Researcher: The target is the vanillate decarboxylase VdcD protein: MTESHRHALEQWTFDAWPPAVVSLFDGTALERHADFAASLLVATDDGQLRTTLLSVGEIYARDPRTLLLALWPQSRAARALAQRRAAALTLVADGAFYQAQLDVTPLEGTFGGLAGFAATIAHGDAQRVGYARLATGVTFALEGERTAVLARWQRQVEHLRRAAARLQ
The starting binder is: SLVLYDEDGNELFRFDVDTDGDTLIADITVKAKKLSKKAIAAIVESLVELAEDYAEEDGYEDLEINIDIDYN

The two are predicted to dock like this:
Amino acid sequence: MTESHRHALEQWTFDAWPPAVVSLFDGTALERHADFAASLLVATDDGQLRTTLLSVGEIYARDPRTLLLALWPQSRAARALAQRRAAALTLVADGAFYQAQLDVTPLEGTFGGLAGFAATIAHGDAQRVGYARLATGVTFALEGERTAVLARWQRQVEHLRRAAARLQ
Amino acid sequence: SLVLYDEDGNELFRFDVDTDGDTLIADITVKAKKLSKKAIAAIVESLVELAEDYAEEDGYEDLEINIDIDYN
Repeated sequence: MTESHRHALEQWTFDAWPPAVVSLFDGTALERHADFAASLLVATDDGQLRTTLLSVGEIYARDPRTLLLALWPQSRAARALAQRRAAALTLVADGAFYQAQLDVTPLEGTFGGLAGFAATIAHGDAQRVGYARLATGVTFALEGERTAVLARWQRQVEHLRRAAARLQ
Repeated sequence: SLVLYDEDGNELFRFDVDTDGDTLIADITVKAKKLSKKAIAAIVESLVELAEDYAEEDGYEDLEINIDIDYN
């Protein structure tokens, strides 16, 4: 690697989420990651590309290749996933920007009133620049009753965890 | 056990399940010192619903829920 590469864009592909990403979604530290967001990108039936933010309360990693997602069933994102069976997910972790093209399958059953989806990596691209570290992606701060939101998230993630166990 | 901790390692709530024959026993603890009544009610509702989800999914005949709101 030359000196110029230490300042250049680093790019690689992936077919499995790295451990740093899997640990965001292992269900064990919702409070610690409460301000994290990933962006889910979907194509809706009106031909628009739309984004939706997912918190750690809506994502559970079944394994390094497959995330389970919980969405409000009446949302445009849930309808788009059920119809198109595809999405993209972007996030920042460990100083890198991750983009994954996902194959999406609706999950059977109820998830405490939410719609569940399995999202498996079809193709991943990641990048990092040597002269500028990505500090964070989209983040938010929970307003009002933080612990009440976290209790609801714990219930949601437990539904996803149990669904993951049934798929194995 | 499901335990939520704050950033300093203090427990915020705890949810434990156990079984006694055909009865699911859920023990819920909420550390309420800095919580509003509205927040406490919402936390309890979410955890009671979780206990009900477990009992329904696992086919238990009876559900016992014990709730401890700790204001200390």

Modeller: None of these binders has been made or tested; all structures and binding effects are predictions.

Researcher: Binder loop residue E7 grazes target E31, and I43 in the first helix rests on target T147, A148 and A151. Does E7->D + I43->Q tighten or loosen binding?

Modeller: Loosens it, by the prediction, leaving no reliable binding arrangement. Polar glutamine may suit that small, largely nonpolar patch poorly, though either change could be responsible.

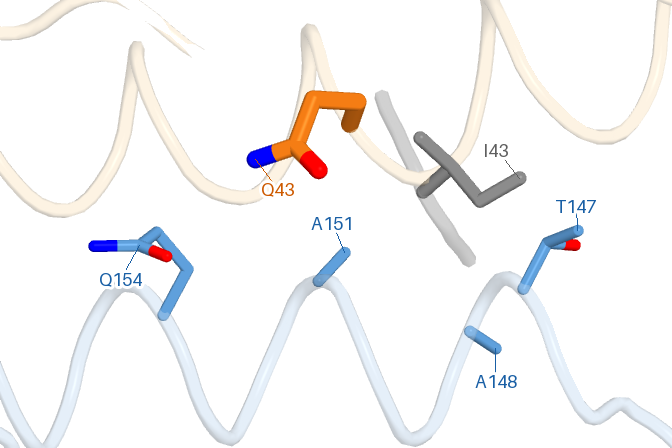
I43->Q beside target T147, A148 and A151, with the old side chain gray, the new one orange and target residues blue. Throughout, dashed lines are the polar contacts of just the one model drawn; only those that persist from model to model count as bonds in the text.

Researcher: In that helix, L50 lies against target R155 and E158, and E57 forms a salt bridge with target R162. Is L50->I + E57->D favourable?

Modeller: No, it is predicted to be unfavourable, with placement uncertain. Aspartate shortens the reach to R162, and isoleucine branches nearer the backbone; either might disturb the fit.

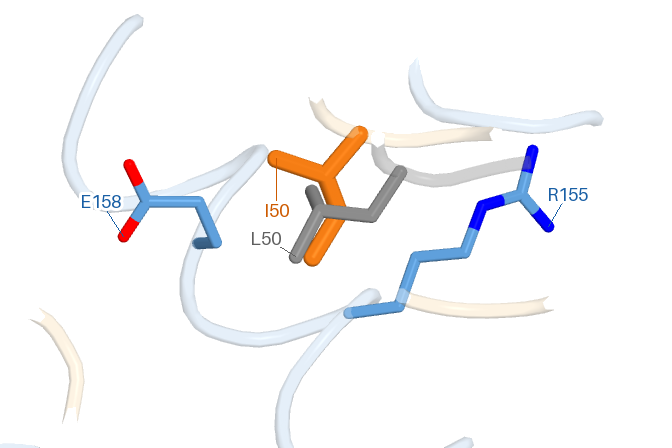
L50->I beside target R155 and E158.

Researcher: L2, on the binder's first strand, brushes target Q154 and E158. Does binding drop with L2->H?

Modeller: Yes, predicted binding drops, and no dependable complex emerges. Even this light contact seems to prefer an aliphatic side chain to a polar ring.

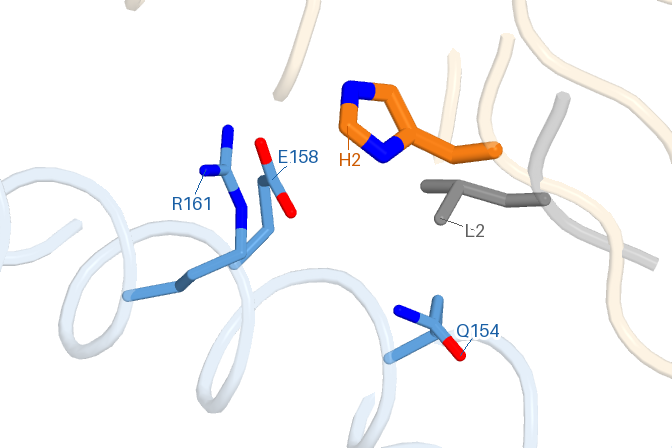
L2->H near target Q154, E158 and R161.

Researcher: F13, on the second strand, sits against target T147, L150 and A151, while helix residue Y54 touches and hydrogen-bonds to target E158. How does binding shift with F13->Y + Y54->F?

Modeller: Downward, in the prediction, with no trustworthy placement. One change brings a hydroxyl to a mostly nonpolar patch and the other removes a hydrogen-bonding one, so both are suspects.

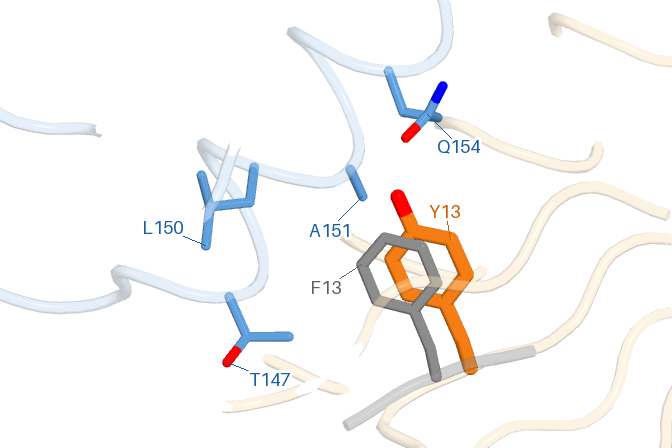
F13->Y beside target T147, L150 and A151.

Researcher: Strand residue L4 contacts target E31 and L150; helix residue E49 lies along target R155 and pairs with its charge. What does L4->F + E49->D do to binding?

Modeller: It is expected to impair it, and the docking is uncertain. The ring may crowd its site, or aspartate may fall short of R155.

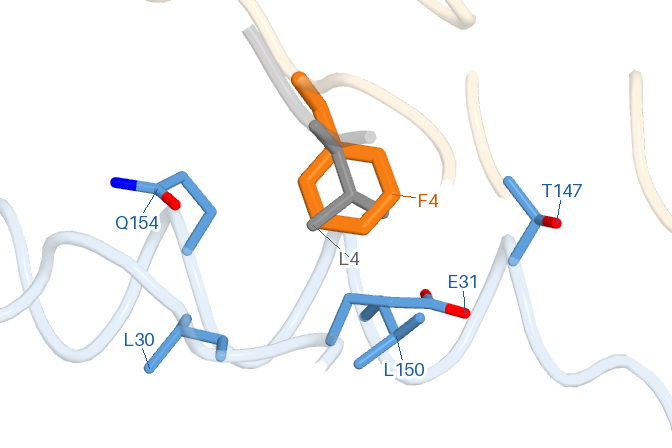
L4->F near target L30, E31 and L150.

Researcher: Back to E57 and its salt bridge with target R162. Is the E57->W variant a stronger binder?

Modeller: Yes, predicted to be far stronger, and it becomes the best design so far. Tryptophan lies against target E158, H159 and R162. Its broad ring probably gains more by covering these side chains than an exposed charge pair provided.

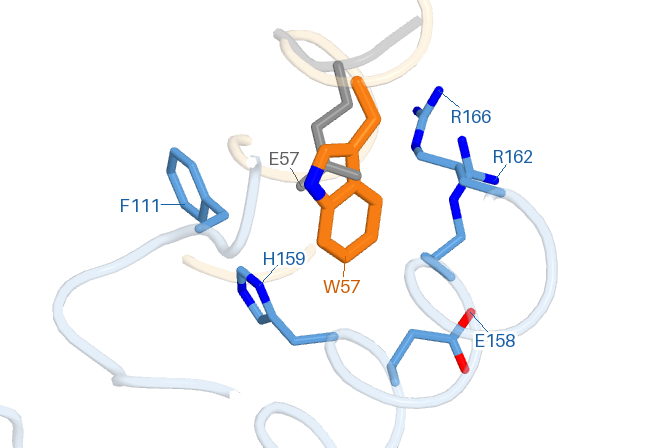
E57->W among target E158, H159 and R162.

Researcher: Loop residue D6 skims target E31, and W57 now covers that three-residue patch. Does D6->H + W57->Y tighten or loosen binding?

Modeller: Modelled binding loosens greatly, with no convincing placement. Tyrosine may cover too little of the patch, though H6 could contribute.

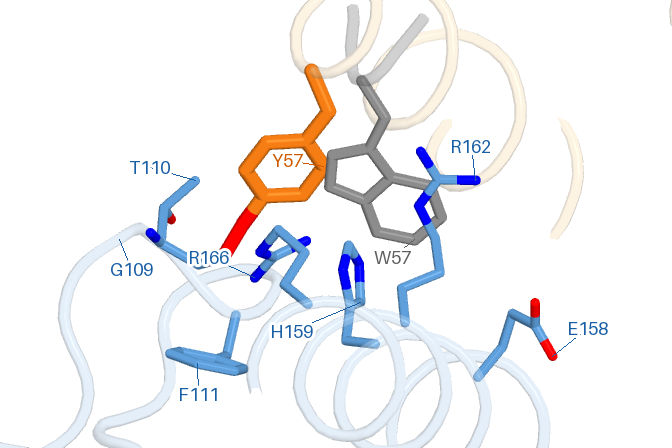
W57->Y near target E158, H159 and R162.

Researcher: Strand residues Y5 and L12 hardly touch target E31, and L12 also grazes target T147. Is Y5->N + L12->P favourable?

Modeller: No, strongly unfavourable in the prediction. N5 stays marginal, P12 rests on T147, and binder E7 comes near the like-charged E31. Those contacts hardly explain so large a loss; proline may disrupt the strand's backbone hydrogen bonding.

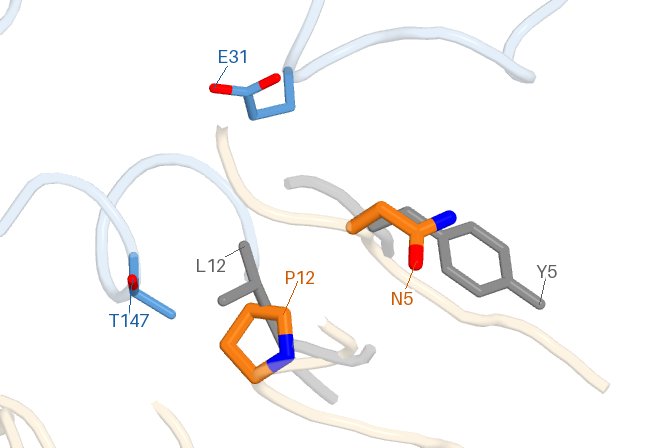
L12->P and Y5->N near target E31 and T147.

Researcher: L2 now rests against target Q154 and E158, and loop residue L35 just reaches target T147. Does binding drop with L2->I + L35->Q?

Modeller: No, predicted binding climbs, making this the best design so far. I2 keeps the same partners, while Q35 nestles against T147 and hydrogen-bonds to it. That bond is a plausible reason, but the two changes share the credit.

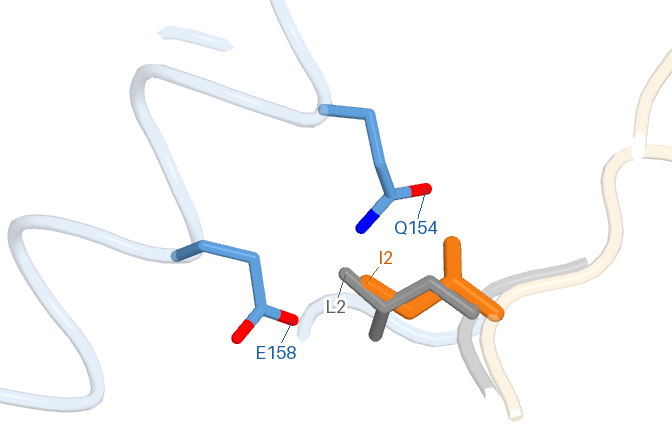
L2->I beside target Q154 and E158.

Researcher: E7 grazes target E31, and W57 adds a backbone hydrogen bond with target R162 to its packing. How does binding shift with E7->A + W57->E?

Modeller: Sharply downward, as modelled. E57 bridges to R162 and hydrogen-bonds to target H159, and A7 makes a backbone hydrogen bond with E31. Binder F13 gains contact with target Q154, and binder Y54 with target E158 and R162. Apparently none of this replaces the tryptophan.

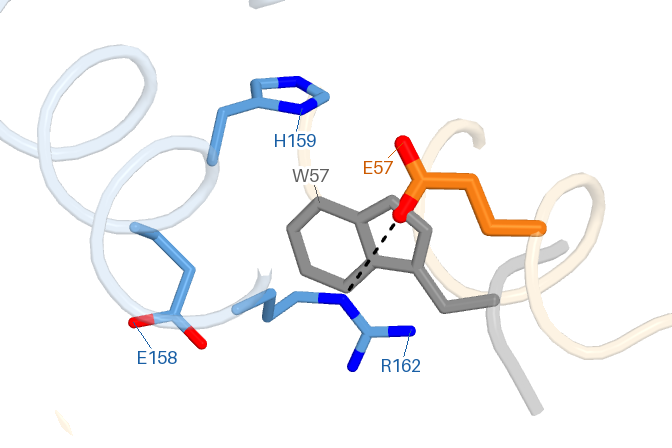
W57->E beside target E158, H159 and R162.

Researcher: L50 lies on target R155 and E158, and W57 on target E158, H159 and R162. What does L50->Y + W57->Y do?

Modeller: It severely impairs predicted binding, and the placement is unreliable. Tyrosine may be too bulky at 50 and too small at 57.

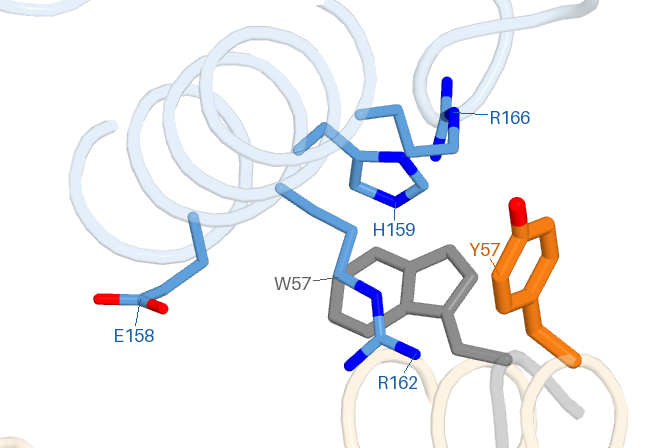
W57->Y, laid onto the earlier design's pose, near target E158, H159 and R162.

Researcher: F13 covers target T147, L150 and A151, while W57 holds its patch around target R162. Is F13->Y + W57->E a stronger binder?

Modeller: No, it is predicted to be much weaker. Y13 keeps T147 and A151 but swaps packing on L150 for a hydrogen bond to its backbone. E57 makes only the R162 salt bridge. Binder Y54 gains packing on target E158 and R162, and binder E7 nears the like-charged target E31. Losing tryptophan is again the likeliest cause.

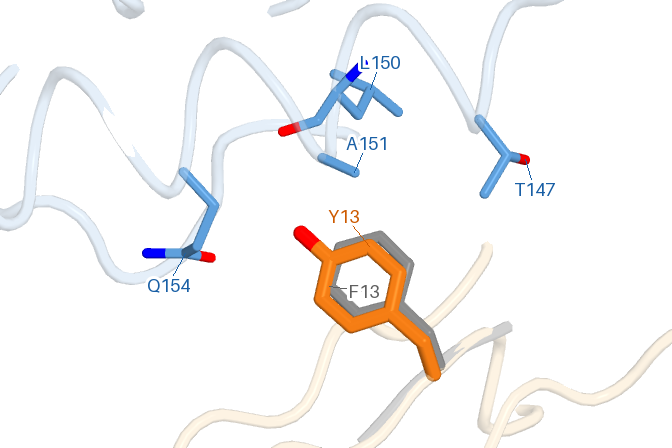
F13->Y beside target T147, L150 and A151.

Researcher: Helix residue A39 touches target E145, and L50 meets target R155 and E158. Does A39->K + L50->W tighten or loosen binding?

Modeller: Loosens it considerably, by the prediction, with no credible complex. Lysine could in principle pair with E145, but both changes add bulk where there may be little room.

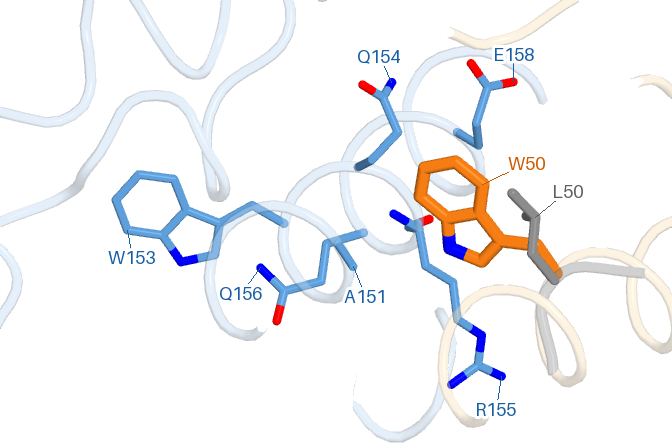
L50->W, laid onto the earlier design's pose, near target Q154, R155 and E158.

Researcher: S46 sits against target A151, one helical turn from L50 on target R155 and E158. Is S46->E + L50->I favourable?

Modeller: No, the prediction is unfavourable. E46 adds contact with target R152, and I50 with target Q154, but binder F13 loses target L150 and binder D53 loses its packing on target H159. The changes may nudge the binder off its seat.

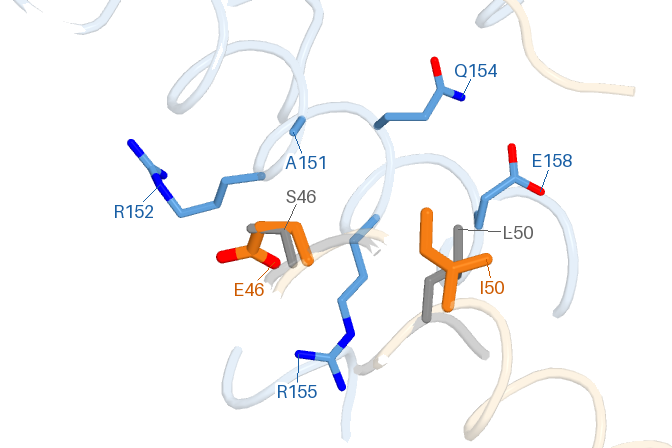
L50->I and S46->E near target A151, R152, Q154, R155 and E158.

Researcher: L4 contacts target E31 and L150, and E7 only brushes E31. Does binding drop with L4->M + E7->K?

Modeller: No, computed binding climbs, and this becomes the best design so far. M4 lies against target L30 and L150, a nonpolar pair suited to flexible methionine. K7 still scarcely touches E31, but replacing a negative charge nearby could ease repulsion. Either change may be helping.

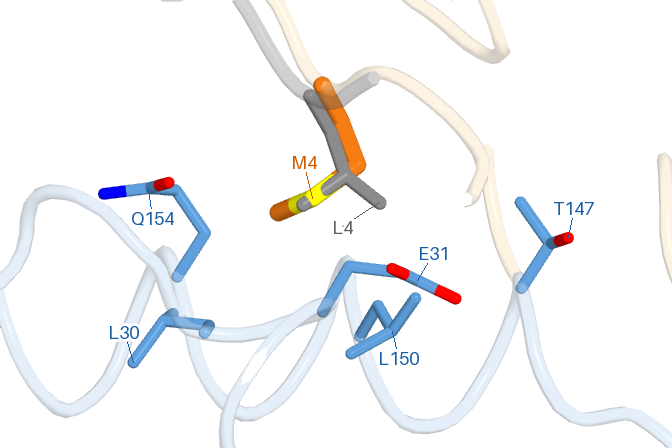
L4->M near target L30, E31 and L150.

Researcher: I2 rests on target Q154 and E158, and I43 on target T147, A148 and A151. How does binding shift with I2->Y + I43->H?

Modeller: Far downward in the prediction, with no dependable arrangement. Both put rings bearing polar groups where aliphatic side chains seem to fit.

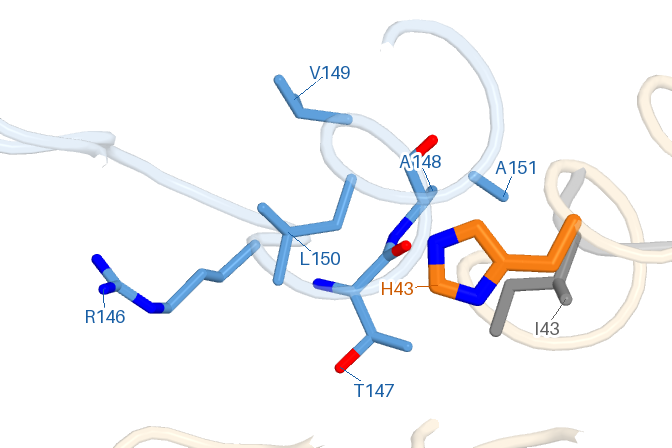
I43->H, laid onto the earlier design's pose, near target T147, A148 and A151.

Researcher: Loop residue S36 hydrogen-bonds to target E145. What does S36->M do to binding?

Modeller: It is predicted to impair it greatly, leaving placement uncertain. Methionine lacks serine's hydroxyl and is larger, so a lost hydrogen bond, crowding or both could explain it.

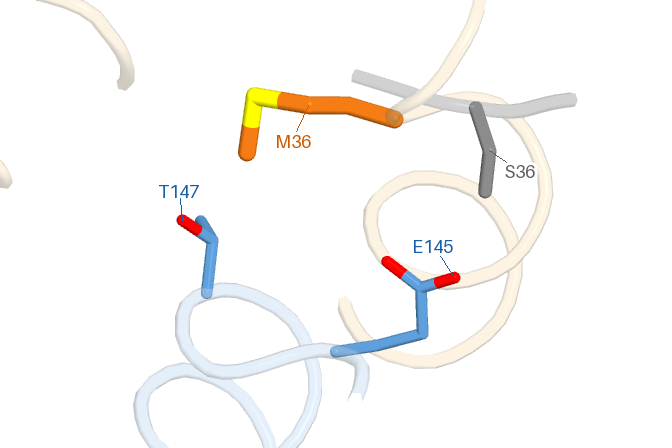
S36->M, laid onto the earlier design's pose, near target E145 and T147.

Researcher: Which design is best overall?

Modeller: The one carrying L2->I + L4->M + E7->K + L35->Q + E57->W. Its interface is confidently modelled, and its predicted binding is far better than at the start. Its sequence is: SIVMYDKDGNELFRFDVDTDGDTLIADITVKAKKQSKKAIAAIVESLVELAEDYAEWDGYEDLEINIDIDYN

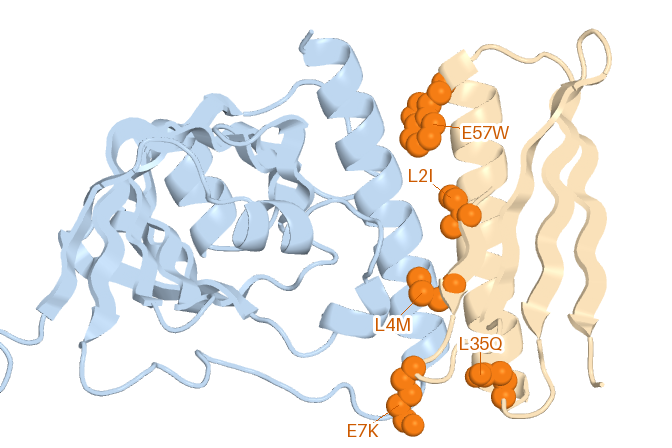
The final complex, with the target pale blue, the binder pale orange and side chains that differ from the start as orange spheres.

Researcher: What does this target want from a binder?

Modeller: The predictions favour a binder whose helix and strands cover the target from E145 to R162. The clearest preference is tryptophan at binder position 57, over target E158, H159 and R162. Single changes also support a small hydrogen-bonding residue at 36, facing target E145, and an aliphatic residue over histidine at 2.

Other preferences rest on paired changes and modelled contacts. Binder M4, F13, I43 and L50 supply nonpolar packing, with small A39 and S46 fitting close to the target. Binder Q35 hydrogen-bonds to target T147, and binder Y54 to target E158 and R161. The binder's acidic E49 and D53 meet target R155, and its D58 meets target R162.

The predictions argue against glutamate or tyrosine at 57 and, more tentatively, extra bulk at 39 or 50, polar groups at 43, shortened acidic side chains and proline in a strand.